# Designing a minibinder against ribosomal protein uS3, one replacement at a time

The target is the KH type-2 domain of small ribosomal subunit protein uS3 from Gluconobacter oxydans.

Target sequence: LRAFLRRKLSGAGVSRVVIERPAKKPRVTIYAARPGVVIGKKGQDIDALRKELSRMAKTDVALNIVEIR

Starting binder, the first incumbent: SNAKELAGIAKIALKKLESDEIPSYVIDAMAKVFENLPDRIVVNVDLLKDAKDMSIEDRVEVFREALKESMGGEDEEKVEELLKEYEELLEQN

Backbone model:
Amino acid sequence: LRAFLRRKLSGAGVSRVVIERPAKKPRVTIYAARPGVVIGKKGQDIDALRKELSRMAKTDVALNIVEIR
Amino acid sequence: SNAKELAGIAKIALKKLESDEIPSYVIDAMAKVFENLPDRIVVNVDLLKDAKDMSIEDRVEVFREALKESMGGEDEEKVEELLKEYEELLEQN
């Protein structure tokens, strides 16, 4: 079960993660070959990640996915 | 402070996305160095996928590219200072 879940998440092909603070609001950009894996069905996985990052940062964090080849 | 905020966000993101591909002590070492980067952090995750099998020298070389991009390709002297700190942190493990 654990190996199956890891294969699902690793299937996104994440190549690059950029974290920056334009206008004092943190923004995280994830570059992935298969952005749908990061996004999840109906956006559930990306929304959960965004909320977790915002909670840990104690501020609203913008989260973006960029598709790459 | 503010630099630690971004470094903390980077640490969380990497552990959520790549915790089984990148050893935790490597992520922790990168995060410590990231505390020196107040505005922008770039991580080339695909270059770290074989981190378990990399020598310290190879890990430093991969991280050099991330630091260069994080600093906009400027301040090469600072990049080398941060790489020395990174190498020292890796040698402690």

Every structure and every binding outcome below is computed by a prediction model; none has been measured in the laboratory.

1. Q: What does Ala10Leu + Asp20Leu do, putting a larger nonpolar side chain in the binder's helix 1 and a nonpolar one in place of an acid in the loop after it?
A: Predicted binding is reduced, so the incumbent stays. Leu10 still rests on the target's Ile19, as Ala10 did. Asp20 had a salt bridge with the target's Arg6; Leu20 touches the target's Val14 instead. Losing that charge pairing probably hurts, though the two replacements were not separated.

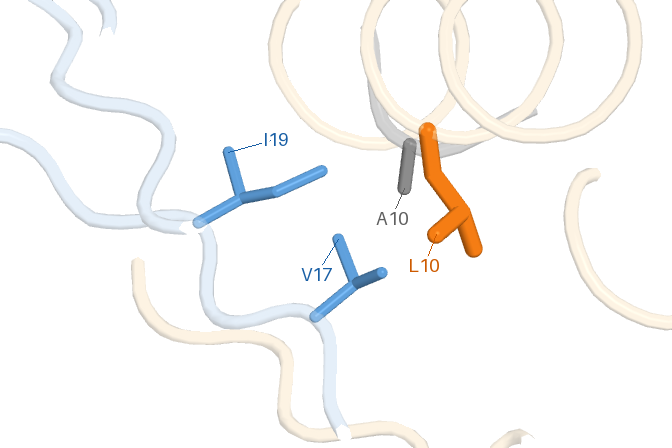
Ala10Leu in close-up, with the old side chain gray, the new one orange and the target's Val17 and Ile19 blue. The close-ups each come from a single predicted structure, whose polar contacts are dashed; the text follows the consensus of the predictions, so the two can differ.

2. Q: How does the incumbent respond to Asp20Met + Glu69Leu, which swaps acids for nonpolar side chains in a loop and in helix 4?
A: Predicted binding is greatly reduced, and neither replacement is kept. In the incumbent, Asp20 pairs with the target's Arg6 and Glu69 with its Arg16. The model finds no reliable placement for the variant, so its new contacts can't be read. Neither Met nor Leu can form a salt bridge, which may be part of the cause.

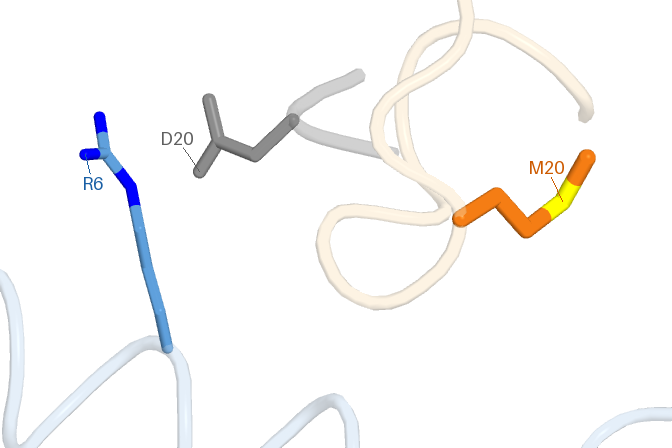
Asp20Met laid onto the earlier design's pose, beside the target's Arg6.

3. Q: What follows from Pro38Leu + Asp46Gln, one in the loop before strand 1 and one at the start of helix 3?
A: Predicted binding is essentially unchanged, and the incumbent is retained. Leu38 gains a backbone hydrogen bond to the target's Arg21, where Pro38 had no steady contact. Asp46 had paired backbone to backbone with the target's Ser15; Gln46 only grazes Val14 and Ser15. The Asp20 salt bridge also disappears. Gains and losses may offset each other.

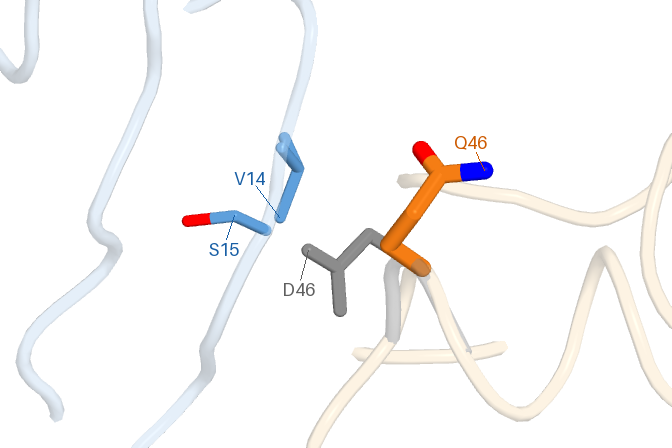
Asp46Gln in close-up, with the target's Val14 and Ser15.

4. Q: What is the effect of Ile9Phe + Asp20Ile + Arg40Tyr, spread over helix 1, the following loop and strand 1?
A: It greatly reduces predicted binding, and the incumbent stands. Ile9 had nestled against the target's Ile19, Pro26 and Ala57, while Asp20 and Arg40 formed salt bridges with Arg6 and Glu20. The variant has no dependable modelled pose. Two charged partners are gone and a bulkier aromatic ring has arrived, a plausible but unseparated set of causes.

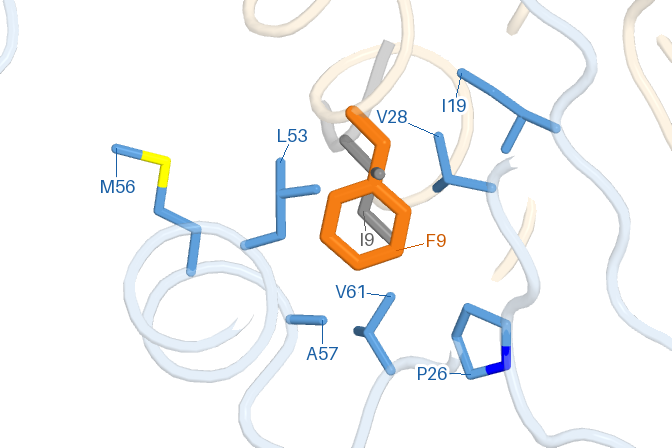
Ile9Phe in close-up, among target residues including Ile19, Pro26 and Ala57.

5. Q: What does Lys16Ala + Leu17Gly + Val43Trp do, trimming two neighbors in helix 1 and enlarging a strand 1 residue?
A: The prediction is a large reduction in binding; nothing is carried forward. Lys16 had a salt bridge with the target's Glu52 and lay against Leu49, Leu17 touched Ile30, and Val43 paired through its backbone with Val17. The model can't place the new complex with confidence. Ala and Gly offer much less side chain for contact, which likely contributes.

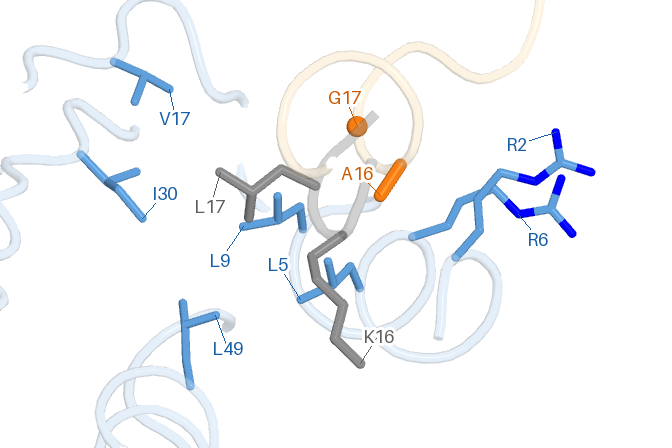
Lys16Ala + Leu17Gly in close-up, near target residues including Leu49 and Ile30.

6. Q: How does strand 1 take Arg40Ser + Val42Ile + Val43Ser, with two small polar residues and one larger nonpolar one?
A: Poorly, by a wide margin: predicted binding is greatly reduced and the incumbent remains. Arg40 had a salt bridge with the target's Glu20, despite sitting near the like-charged Arg16. Val42 covered Arg16 and Val18, and Val43 paired with Val17 through its backbone. No trustworthy pose emerges for the variant. Ser40 can't replace the lost charge, a likely factor among three.

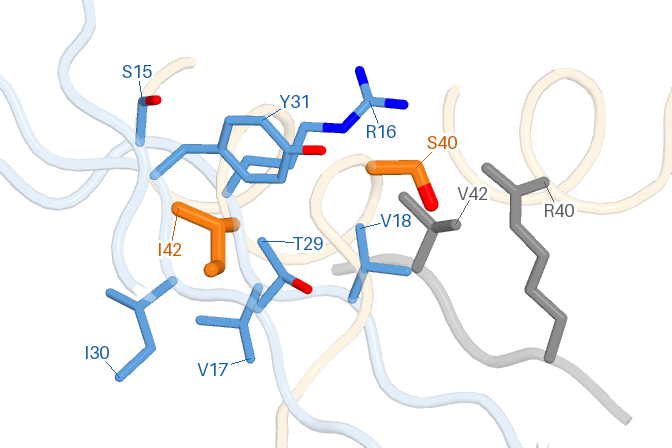
Arg40Ser + Val42Ile laid onto the earlier design's pose, near target residues including Arg16 and Val18.

7. Q: What comes of Asp20Asn + Ile41Leu + Val45Phe, in a loop, strand 1 and the start of helix 3?
A: Predicted binding drops sharply, and all three are discarded. In the incumbent, Asp20 bridges to the target's Arg6, Ile41 contacts and backbone-pairs with Ile19, and Val45 does the same with Val14 and Ser15 respectively. The variant's pose is too uncertain to interpret. Asn is close to Asp in size but carries no charge, so a weaker hold on Arg6 is one possible reason.

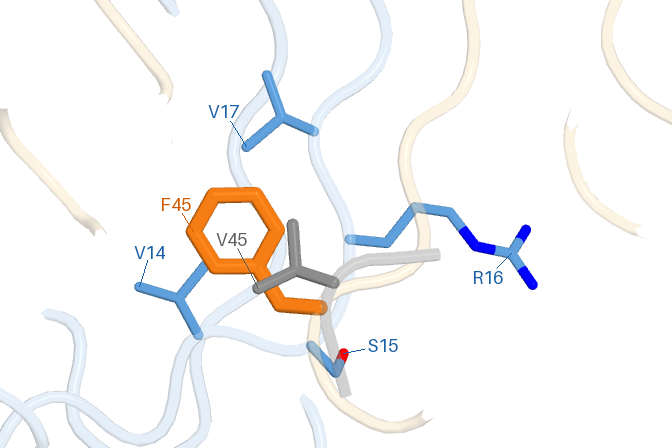
Val45Phe in close-up, with the target's Val14, Ser15, Arg16 and Val17.

8. Q: What does Ala10Val + Ile41Val do, adding bulk in helix 1 and removing a little in strand 1?
A: There is a large predicted loss of binding, and the incumbent is kept. Both original residues meet the target's Ile19: Ala10 by side-chain contact, Ile41 by contact and backbone pairing. The model gives no firm pose for the pair of replacements. These are modest changes among nonpolar residues, and the contacts don't explain so large a loss.

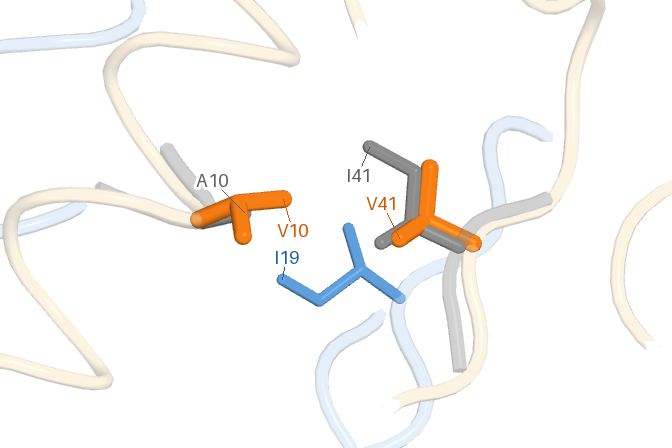
Ile41Val + Ala10Val in close-up, around the target's Ile19.

9. Q: What happens with Ile9Met + Asp39Glu + Glu69Gly, in helix 1, the loop before strand 1 and helix 4?
A: Predicted binding is much reduced, and the incumbent is unchanged. Ile9 had sat against the target's Ile19, Pro26 and Ala57, Asp39 had paired with Arg21 backbone to backbone, and Glu69 had bridged to Arg16. The new arrangement isn't confidently modelled. Gly69 has no charge to offer Arg16, which may account for some of the loss.

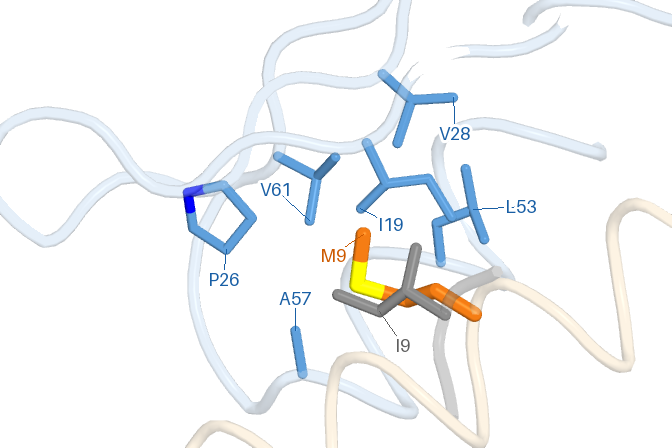
Ile9Met in close-up, among target residues including Ile19, Pro26 and Ala57.

10. Q: What does Gly8Lys + Asp39Glu + Val43Ile do, in helix 1, the loop before strand 1 and strand 1 itself?
A: Predicted binding is improved, and all three become part of the new incumbent. Lys8 now lies against the target's Ala57, where Gly8 had no steady contact. Ile43 keeps the backbone pairing with Val17 and adds contact with Ile19, perhaps because its side chain is larger. Glu39 makes only slight contact around Arg21. Elsewhere, Glu5 gains Pro26 and Thr59, while Ile12, Lys16 and Leu17 each lose a contact. No single replacement can claim the credit.

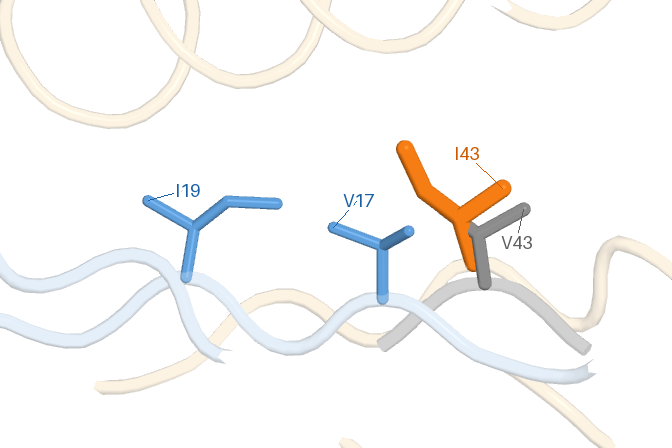
Val43Ile in close-up, with the target's Val17 and Ile19.

11. Q: How does the new incumbent take Val42Tyr + Ile43Ala, neighbors in strand 1?
A: Predicted binding is greatly reduced, and neither is adopted. Val42 had rested on the target's Arg16; Ile43 had contacted Ile19 and paired with Val17. The variant yields no secure pose. Ala43 is much smaller than Ile and so probably fills less of the space near Ile19, but Tyr42 may matter as well.

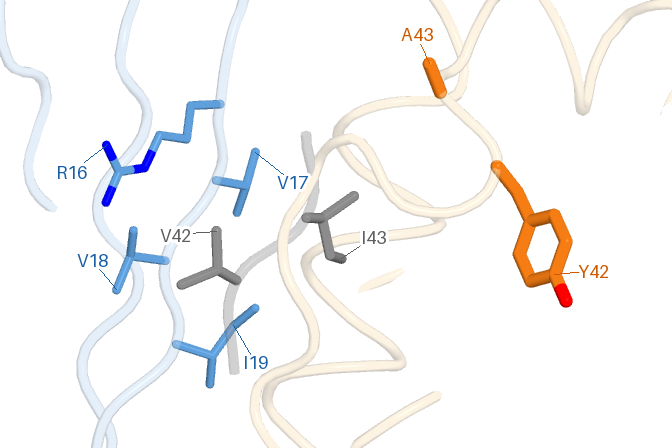
Val42Tyr + Ile43Ala laid onto the earlier design's pose, near target residues including Arg16, Val17 and Ile19.

12. Q: What is the result of Ile9Leu + Ile12Ala + Lys78Val, two in helix 1 and one in helix 5?
A: It is a large predicted reduction, so the incumbent holds. This time the pose is readable. Leu9 reaches more of the target than Ile9 did, adding Val28, Leu53 and Val61. Ala12 keeps Met56 but loses Ala57, and position 78 has no steady contact either way. Glu5 gives up Pro26 and Thr59. The contacts, some gained and some lost, don't account for the size of the drop.

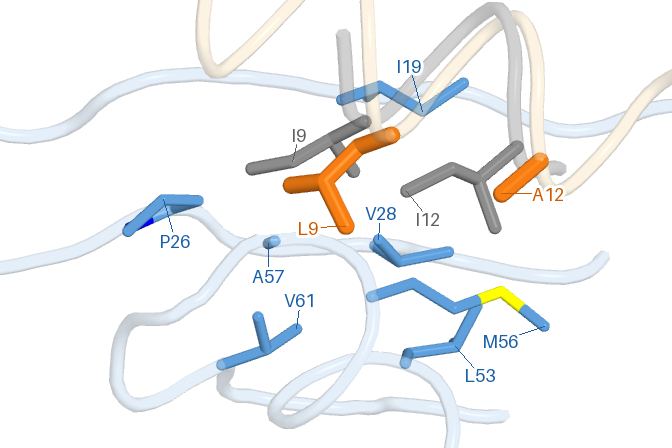
Ile9Leu + Ile12Ala in close-up, among target residues including Pro26, Leu53 and Met56.

13. Q: What does Asp46Tyr + Lys49Leu do in helix 3?
A: Predicted binding falls steeply, and both replacements are dropped. Asp46 had contacted the target's Ser15 and paired with it through the backbone, while Lys49 had no steady contact. No convincing pose is found for the variant. Tyr is far bulkier than Asp and may crowd the site near Ser15, though Leu49 can't be ruled out.

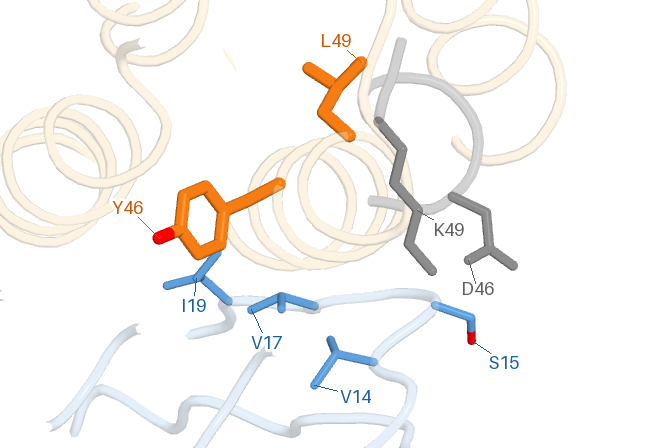
Asp46Tyr + Lys49Leu laid onto the earlier design's pose, near target residues including Val14 and Ser15.

14. Q: What follows from Leu17Met + Glu69Phe, in helix 1 and helix 4?
A: Much weaker predicted binding follows, leaving the incumbent in place. Leu17 had touched the target's Leu9 and Val17, and Glu69 had held a salt bridge with Arg16. The modelled pose can't be relied on. Phe69 has no negative charge for Arg16, a probable contributor.

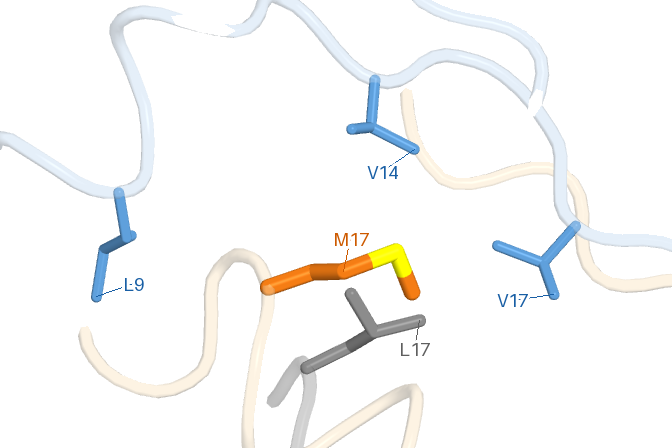
Leu17Met in close-up, with the target's Leu9, Val14 and Val17.

15. Q: How do Ile12Leu + Ile43Met, one in helix 1 and one in strand 1, affect the incumbent?
A: They reduce predicted binding, and neither is kept. Leu12 holds on to the target's Met56 but loses Ala57. Met43 keeps the backbone pairing with Val17 yet trades Ile19 for Val17 in its side-chain contacts. Glu5 also loses Pro26 and Thr59. The loss of contact with nonpolar residues may explain the result.

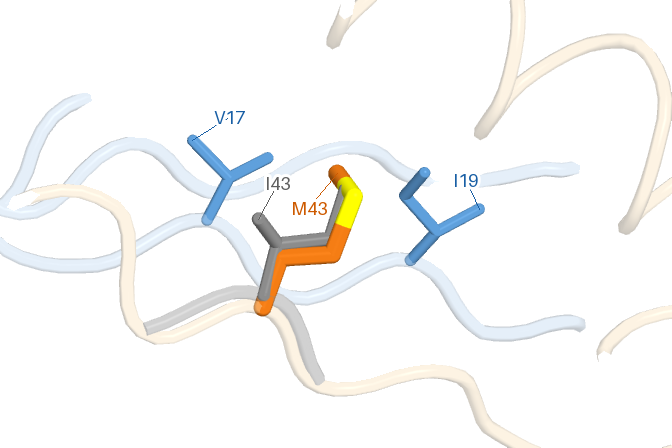
Ile43Met in close-up, with the target's Val17 and Ile19.

16. Q: What does Ile12Gly + Arg59Leu do, removing a side chain from helix 1 and a charge from helix 4?
A: Predicted binding is improved, and both replacements enter the incumbent. Gly12 merely brushes the target's Leu53 and Met56, where Ile12 had rested on Met56 and Ala57. Position 59 has no steady contact before or after. Leu6 gains Ile19 and Pro26, and Lys16 regains Leu49, but Asn2, Glu5 and Lys8 each lose a contact. Perhaps the smaller residue lets its neighbors settle closer; the contacts alone don't prove it.

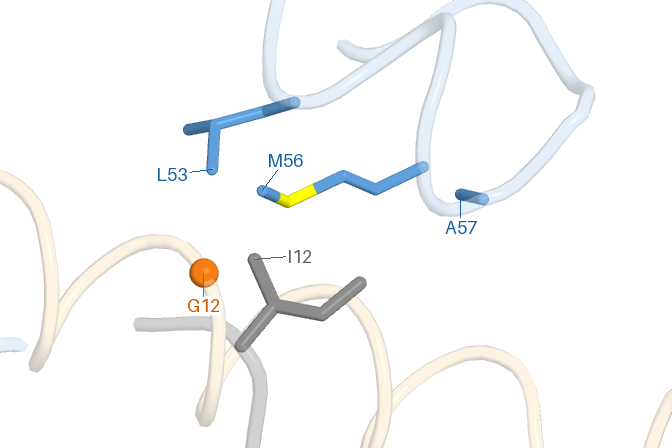
Ile12Gly in close-up, with the target's Leu53, Met56 and Ala57.

17. Q: What happens with Glu39Asp + Ile43Val, which returns both positions to their starting residues?
A: Predicted binding is about level, so the incumbent keeps Glu39 and Ile43. Asp39 preserves the backbone pairing with the target's Arg21 but loses the salt bridge Glu39 had made with it. Val43 pairs with Val17 just as Ile43 did. The shorter acid may not reach Arg21 as well, yet that costs little here.

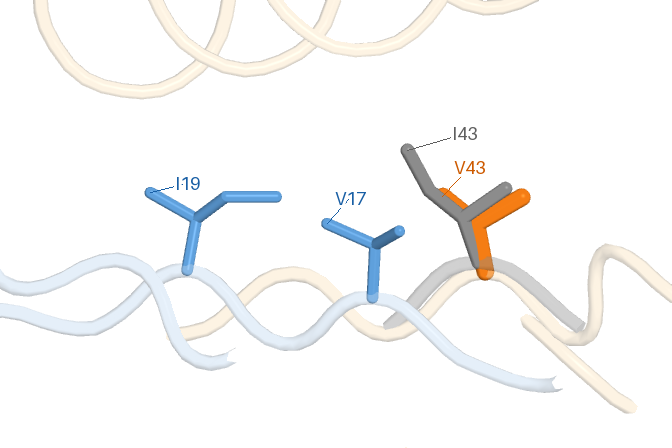
Ile43Val in close-up, with the target's Val17 and Ile19.

18. Q: What does Ala13Val + Glu57Lys do, in helix 1 and helix 4?
A: It improves predicted binding, and both are carried forward. Ala13 had hardly met the target's Val17 and Leu53; Val13 sits firmly against both, plausibly because it is a larger nonpolar side chain. Position 57 makes no steady contact in either version, so its share is unknown. Glu5 gains contact with Arg21, and Leu17 exchanges Ile30 for Leu9.

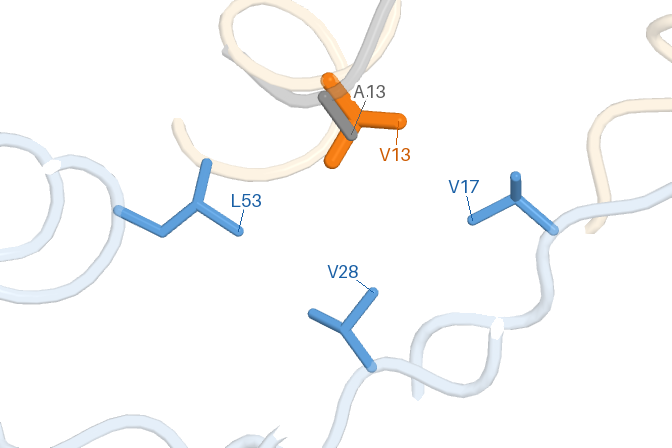
Ala13Val in close-up, with the target's Val17, Val28 and Leu53.

The last incumbent is the best design overall, with predicted binding far better than the start. It carries Gly8Lys + Ile12Gly + Ala13Val + Asp39Glu + Val43Ile + Glu57Lys + Arg59Leu.

Final binder: SNAKELAKIAKGVLKKLESDEIPSYVIDAMAKVFENLPERIVINVDLLKDAKDMSIKDLVEVFREALKESMGGEDEEKVEELLKEYEELLEQN

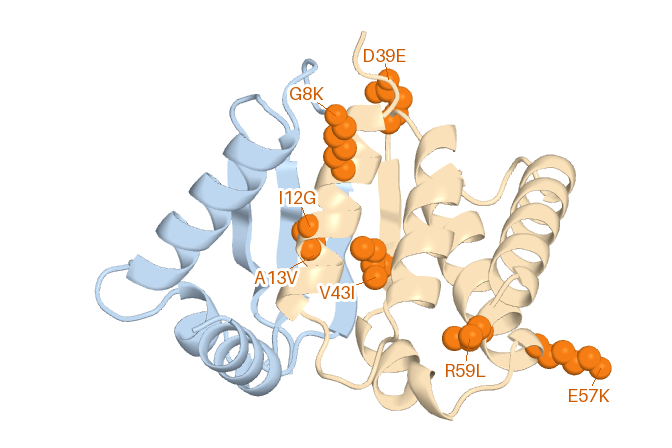
The whole final complex, with the target pale blue, the binder pale orange and the side chains that differ from the start as orange spheres.

## What this target wants from a binder

The predictions favor a nonpolar face on helix 1. Leu6, Ile9, Val13 and Leu17 cover the target's Ile19, Pro26, Leu53 and Leu9. Phe, Met and Leu at position 9 all appear in rounds with large losses, always with other replacements, so keeping Ile is the cautious choice. Position 12 is less clear: Gly is in an improved round, Ala and Leu in reduced ones.

Around that face, charge should complement the target. Acids at 5, 20 and 69 meet Arg21, Arg6 and Arg16, while Lys16 and Arg40 meet Glu52 and Glu20. Every round that removes the acid at 20 or 69 is reduced, though never in isolation, and round 3 loses the Asp20 bridge without a net change.

Strand 1 should keep its backbone pairing with the target's Ile19 and Val17. Position 43 accepts Ile or Val; Trp, Ser, Ala and Met all occur in reduced rounds. At 46, beside Ser15, Asp and Gln come out level, while Tyr falls in a poor round.

What to avoid, then, is neutral side chains opposite the target's charged residues, and casual changes in size at the nonpolar positions.